Scientist: The target is acyl carrier protein from Flavobacteriales: MDEFKIRFNKLLVHKFGVHQNQIRPEAYFTKDLGADMLDIVELMLEFENEFNIAIPENEAEKLNTFGDAETYIRNVIENADS

The starting antibody Fv, with heavy (HC) and light (LC) chains each numbered sequentially, is: VH: QVQLQESGPGLVKPSETLSLTCTVSGFSDNQGLMIWVRQAPGKGLEWLGVILYTGTTFYNTPFTSRLTISVDTSKNQFSLKLSSVTAADTAVYYCARWRFGSGEHWGQGTLVTVSS VL: EIVLTQSPDFQSVTPKEKVTITCRASQSVGTILHWYQQKPDQSPKLLIKHASTLQSGIPSRFSGSGSGTDFTLTINSLEAEDAATYYCQQASSLPITFGQGTKLEIK

Predicted structure:
């Protein structure tokens, strides 16, 4: 497991109380994890702080699963390095 | 064990500013969301707004011009200020804390009466 | 904003009977609909989160169902202590909104 995935999983487990076996790429924040809108807003802000990135509101709306979030964050980080 | 306690004056004069503080104990950090809800006597629950750990706020539309919610993370205190109050602002005010996956906690509420 | 309409507004019920309270949303909230119980002079108490998830410490006679726009809270065998006002709350979109409440009294 690479450093990104370790940080990603740690954030979800420790700050949000998600069990590690629930962190599957296909799992929805809402219907599978029971997140409401305030949970989603908090989650996006924690992603921004943890990874030092911006997640504009129009992009955040597209992030519905752990896989969506992981892919977006990795892509933003990778593009900033280029 | 998380506990929330609302405090502030029980009586506020019309046109003045209602000011309340919510003190949170039982957590060692300032994570999660702080929400303010009120309930006029004999009426239903009304969501006022939310403040996130980062200081970001969202207010319910009727209150956007009068409501300020703030946080003092060094004291684990959340504050509500509602300006230009009228008798319609008489209510029990609750603070509550929500965390994704962890659950929610409510204060016992404090009655604020707006009267001359 | 999403308006939640509860039915009935008030119901007087006999102990041991089944009670059904409905909540209808003006637009879909998926399953992000919560139920609260509030007794006189007390803060609201979360009963059911996400339409059907019974919270810890809540008696098993309480259950919830529904998705989209139509939701139901059921009390399968009413106890005297269940006399309270019940609110649905949607948290699918901001602003958070509550239903107008359903007051249950014991006959």
């Amino acid at each position: 497991m690479d450093e990104f995935k370790i940080r990603f999983n740690k954030l979800l487990v420790h700050k949000f109380g998600v069990h590690q076996n629930q962190i599957r790429p296909e799992a929805y924040f809402t219907k599978d994890l029971g997140a409401d809108m305030l949970d989603i807003v908090e989650l996006m802000l924690e992603f921004e702080n943890e990874f030092n990135i911006a997640i504009p509101e129009n992009e955040a709306e597209k992030l519905n699963t752990f896989g969506d979030a992981e892919t977006y964050i990795r892509n933003v980080i990778e593009n900033a390095d280029s | 064990q998380v506990q929330l306690q609302e405090s502030g004056p029980g009586l506020v004069k019309p046109s003045e500013t209602l000011s309340l503080t919510c003190t949170v104990s039982g957590f060692s950090d300032n994570q999660g969301l702080m929400i303010w809800v009120r309930q006029a006597p004999g009426k239903g629950l009304e969501w006022l707004g939310v403040i996130l750990y980062t200081g970001t706020t969202f207010y319910n539309t009727p209150f956007t011009s009068r409501l300020t919610i703030s946080v003092d993370t060094s004291k684990n205190q959340f504050s509500l200020k509602l300006s230009s109050v009228t008798a319609a602002d008489t209510a029990v005010y609750y603070c509550a804390r929500w965390r994704f996956g962890s659950g929610e906690h409510w204060g016992q509420g404090t009655l604020v009466t707006v009267s001359s | 904003e999403i308006v939640l309409t509860q039915s009935p507004d008030f119901q007087s019920v006999t102990p041991k009977e089944k009670v059904t309270i409905t909540c209808r949303a003006s637009q879909s909230v998926g399953t992000i609909l919560h139920w609260y119980q509030q007794k006189p002079d007390q803060s609201p108490k979360l009963l059911i989160k996400h339409a059907s998830t019974l919270q810890s410490g809540i008696p098993s006679r309480f259950s919830g169902s529904g998705s989209g726009t139509d939701f139901t809270l059921t009390i399968n065998s009413l106890e005297a202590e269940d006399a309270a006002t019940y609110y649905c709350q949607q948290a699918s979109s901001l602003p958070i909104t509550f239903g107008q409440g359903t007051k249950l009294e014991i006959k």

Colleague: Every structure and binding outcome we discuss is a computational prediction rather than a measurement.

Scientist: What does the first step, HC W98K in CDR-H3, do?

Colleague: It is predicted to boost binding. With tryptophan here, the antibody cannot be placed reliably on the target. The lysine forms salt bridges with target D36 and D39, suggesting that a positive charge anchors the loop on this acidic patch. This variant becomes the running best.

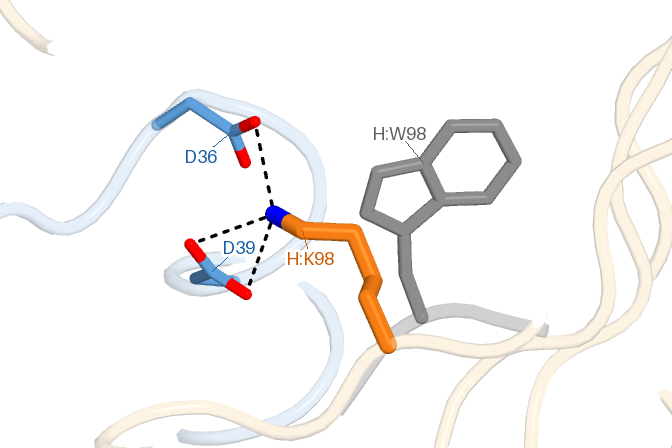
HC W98K is shown with target D36 and D39, with the old side chain gray, the new one orange and target residues blue. In every panel, a dashed line is a polar contact in that particular model; the text counts only contacts that most of the models share.

Scientist: What about LC H50Y in CDR-L2?

Colleague: That substitution is predicted to diminish binding, so histidine stays. Histidine rests against target T30 and G34 and hydrogen-bonds to the backbone of G34 and A35. Tyrosine keeps the G34 bond and touches G34 and A35, but loses the A35 bond and the T30 contact. The larger ring may fit this target loop less well.

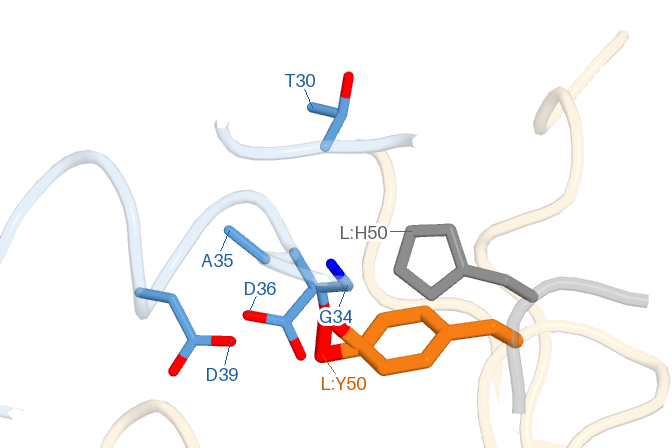
LC H50Y is shown with target T30, G34, A35, D36 and D39.

Scientist: And HC L33I in CDR-H1?

Colleague: Predicted binding is essentially unchanged. Both isomers lie against target L38 and E42. Isoleucine also reaches target D39, while LC L94 loses contact with target L38, perhaps an even trade. The running best keeps leucine.

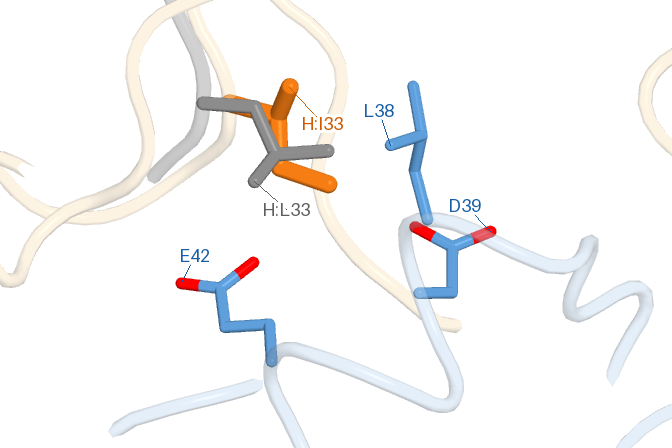
HC L33I appears beside target L38, D39 and E42.

Scientist: How does HC F58Y in CDR-H2 fare?

Colleague: It is predicted to leave binding about the same, and is not carried forward. Phenylalanine touches target V41, whereas tyrosine makes no consistent target contact, so that interaction seems to contribute little.

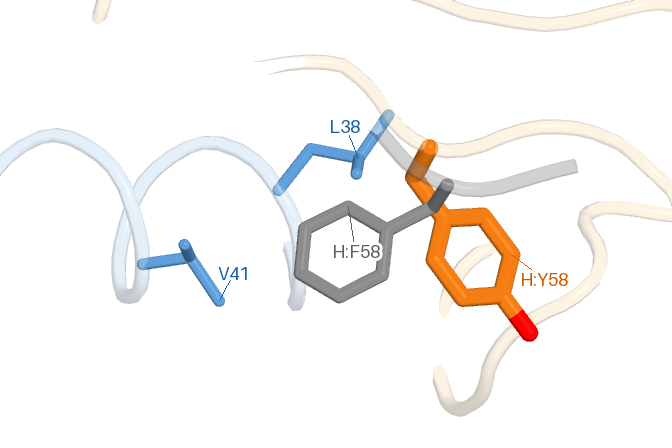
HC F58Y is shown with target L38 and V41.

Scientist: What happens with HC L52W, in the same loop?

Colleague: This is predicted to boost binding greatly, and it joins the running best. Leucine only grazes target V41, E42 and L45. Tryptophan settles against these and target L38, and hydrogen-bonds to the L38 backbone. Its broad ring, with an NH donor, probably covers this helical surface as leucine cannot.

Other contacts shift too. HC I35 now meets target L38, and LC I32 replaces LC H50 against target T30. HC L33 loses target E42, and LC K49 loses its hydrogen bond to the target G34 backbone.

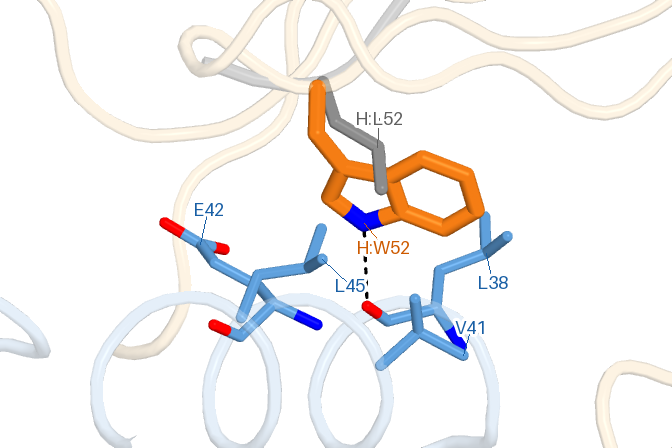
HC L52W appears with target L38, V41, E42 and L45.

Scientist: And HC G101L in CDR-H3?

Colleague: Leucine is predicted to boost binding and is carried forward. Glycine has no lasting target contact, but leucine nestles against target L33, A35 and D39, and its backbone hydrogen-bonds to D39. Neighbouring HC F100 trades target A35 for E42. The gain may come from burying more nonpolar surface and making the loop less flexible.

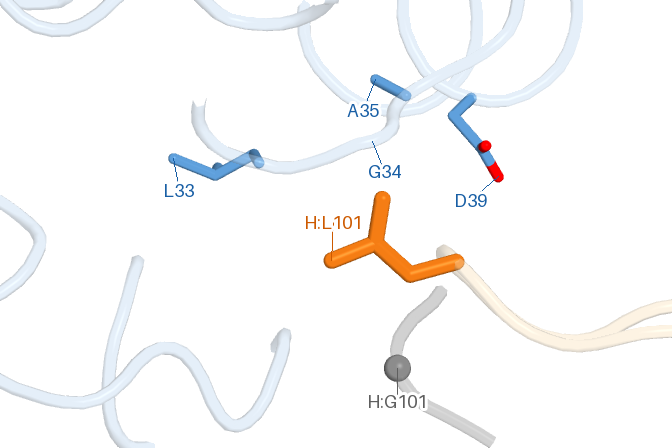
HC G101L is shown with target L33, G34, A35 and D39.

Scientist: What does HC Y53H do in CDR-H2?

Colleague: Predicted binding holds level, so tyrosine remains. Either ring hydrogen-bonds to target E46, which may be what matters here. Histidine also leans against E46, while HC Q31 loses contact with target K15.

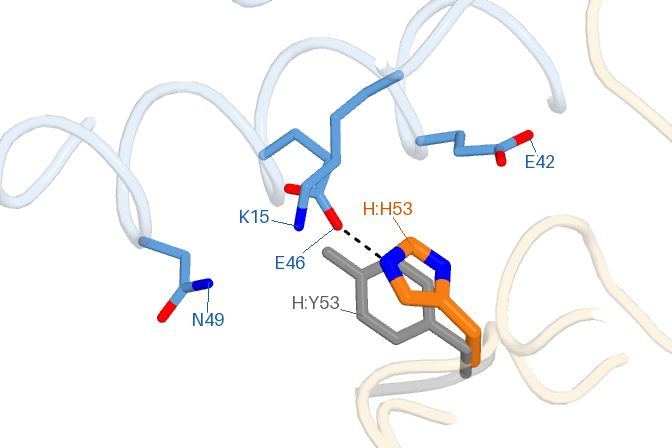
HC Y53H appears with target K15, E42, E46 and N49.

Scientist: How about LC I32H in CDR-L1?

Colleague: It is predicted to diminish binding and is set aside. Isoleucine spans target T30 and D36, whereas histidine touches only D36, and HC K98 loses its contact with target L38. A branched nonpolar side chain seems to fit here better than a flat polar ring.

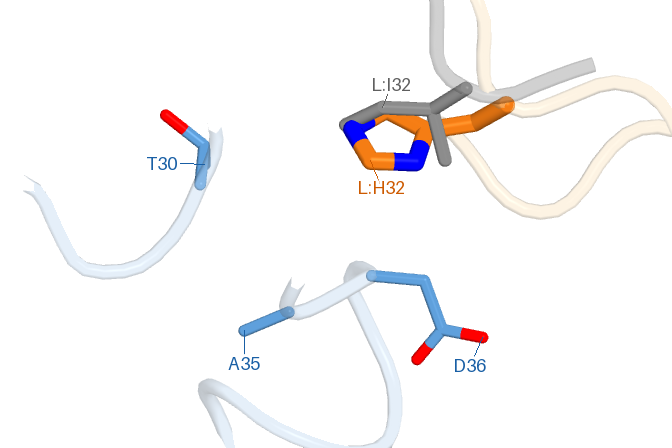
LC I32H is shown with target T30, A35 and D36.

Scientist: And LC I96L in CDR-L3?

Colleague: No real change in binding is predicted. Both side chains sit against target L38, which apparently accepts either hydrophobic shape. Isoleucine stays.

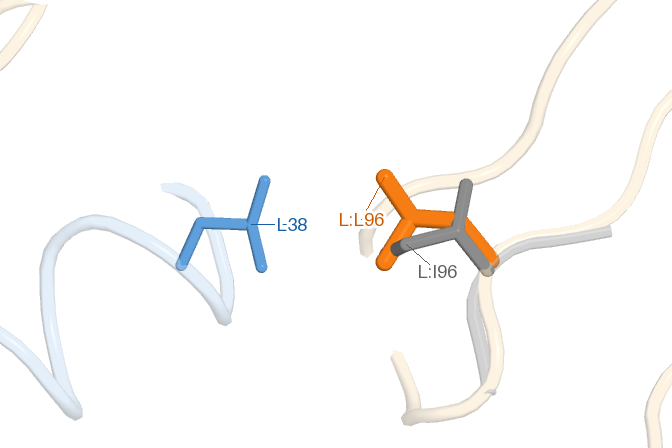
LC I96L appears beside target L38.

Scientist: What comes of HC R99K in CDR-H3?

Colleague: This step is neutral for predicted binding, and arginine is retained. Both residues are positive and merely brush target D39, so the interface has little to distinguish them by.

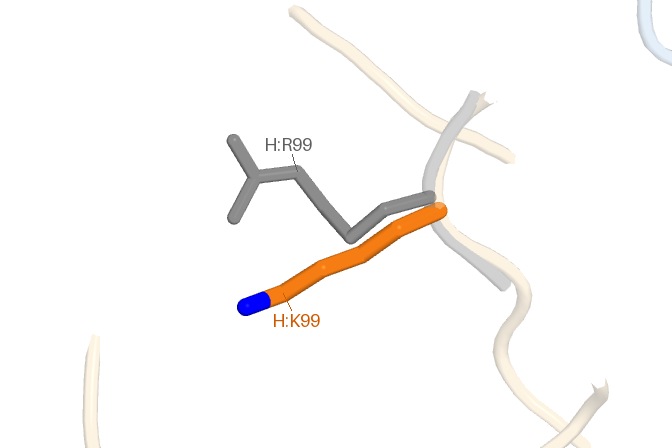
HC R99K is shown with no target residue near enough to draw.

Scientist: And LC S93W in CDR-L3?

Colleague: Binding is predicted to stay much the same. Despite its size, tryptophan only skims target M37, just as serine does, so the added bulk appears to go unused. The running best keeps serine.

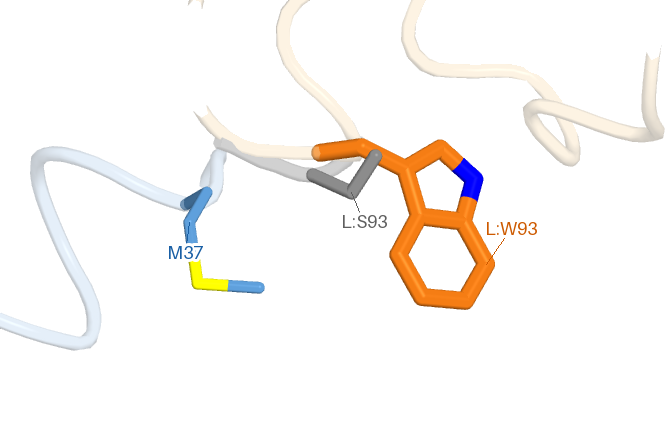
LC S93W appears beside target M37.

Scientist: What about nearby LC A91F?

Colleague: Phenylalanine is predicted to diminish binding, so alanine stays. Both touch target D36 and form a backbone-to-backbone hydrogen bond with target M37. The ring also reaches target L38, but HC V50 loses L38 and HC F100 loses target E42. It may be crowding a region that is already well filled.

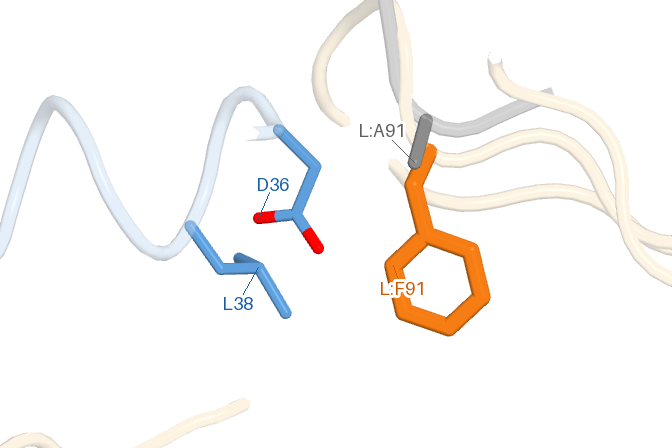
LC A91F is shown with target D36 and L38.

Scientist: Back in CDR-H3, what does HC K98N do?

Colleague: It is predicted to diminish binding sharply, and is dropped. The salt bridges to target D36 and D39 and the contact with target L38 give way to a hydrogen bond to D36. Losing both charge and reach probably explains the fall.

Elsewhere, HC I35, T56 and F100 lose target L38, L45 and E42, respectively. HC F100 gains target A35, HC L101 gains target V18, and LC H50 hydrogen-bonds to the target A35 backbone, but these evidently do not compensate.

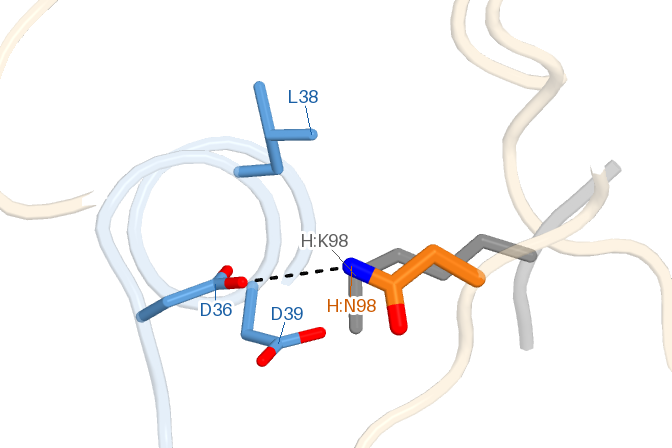
HC K98N appears with target D36, L38 and D39.

Scientist: And HC K98H?

Colleague: Histidine is also predicted to diminish binding, so lysine remains. It keeps the target L38 contact and hydrogen-bonds to target D39, but the salt bridges disappear and HC F100 loses target E42. Histidine is mostly uncharged at neutral pH, so it likely shares the shortcoming of asparagine and the original tryptophan.

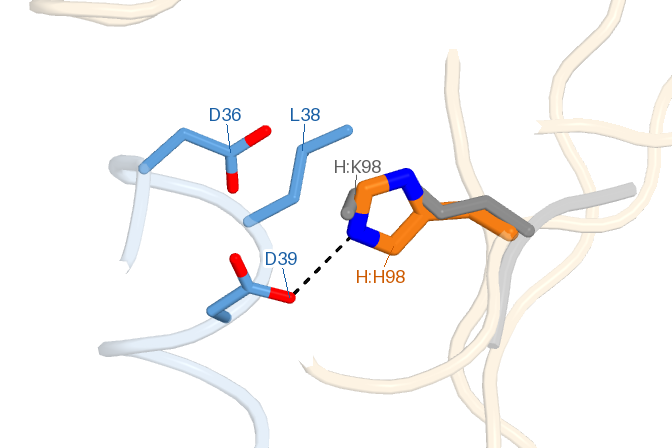
HC K98H is shown with target D36, L38 and D39.

Scientist: How does HC F100P, in the same loop, fare?

Colleague: Predicted binding is about even, and phenylalanine is kept. It lies against target F16, D39, E42 and L43, while proline retains only F16 and E42. HC L101 gains target F16, which may help, but the contacts do not fully explain the tolerance.

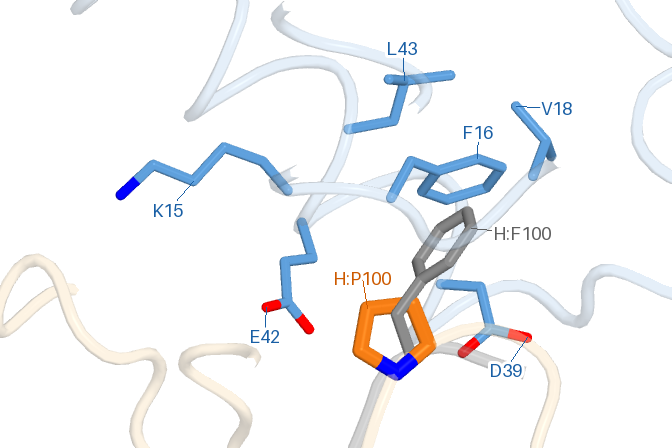
HC F100P appears with target residues including F16, D39, E42 and L43.

Scientist: Which design ranks best overall?

Colleague: The one combining HC W98K, L52W and G101L. Together they are predicted to boost binding greatly over the start, with a confidently modelled interface. Its sequence is: VH: QVQLQESGPGLVKPSETLSLTCTVSGFSDNQGLMIWVRQAPGKGLEWLGVIWYTGTTFYNTPFTSRLTISVDTSKNQFSLKLSSVTAADTAVYYCARKRFLSGEHWGQGTLVTVSS VL: EIVLTQSPDFQSVTPKEKVTITCRASQSVGTILHWYQQKPDQSPKLLIKHASTLQSGIPSRFSGSGSGTDFTLTINSLEAEDAATYYCQQASSLPITFGQGTKLEIK

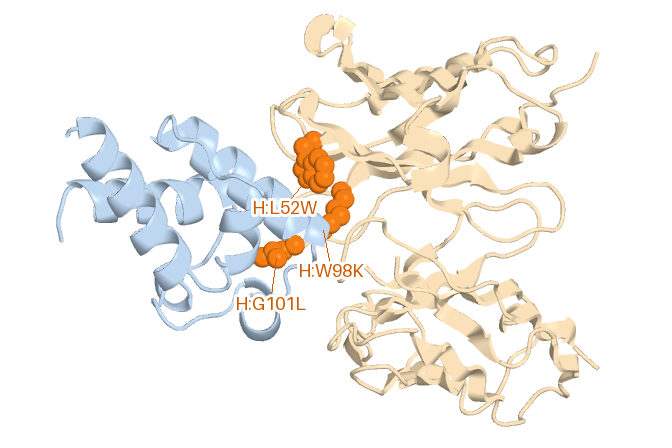
The whole final complex is shown with the target pale blue, the binder pale orange and side chains that differ from the start as orange spheres.

Scientist: So what does this target want from a binder?

Colleague: The predictions favor a long, positive side chain at HC 98 for target D36 and D39, a broad aromatic hydrogen-bond donor at HC 52 along target L38 to L45, and a hydrophobic residue at HC 101 against target L33 and A35. In support, nonpolar HC L33, I35 and V50 and LC I96 surround target L38, and a polar ring at HC 53 meets target E46.

They also favor keeping histidine at LC 50, isoleucine at LC 32 and a small residue at LC 91. They argue against an uncharged residue at HC 98, tyrosine at LC 50, histidine at LC 32 and a bulky ring at LC 91.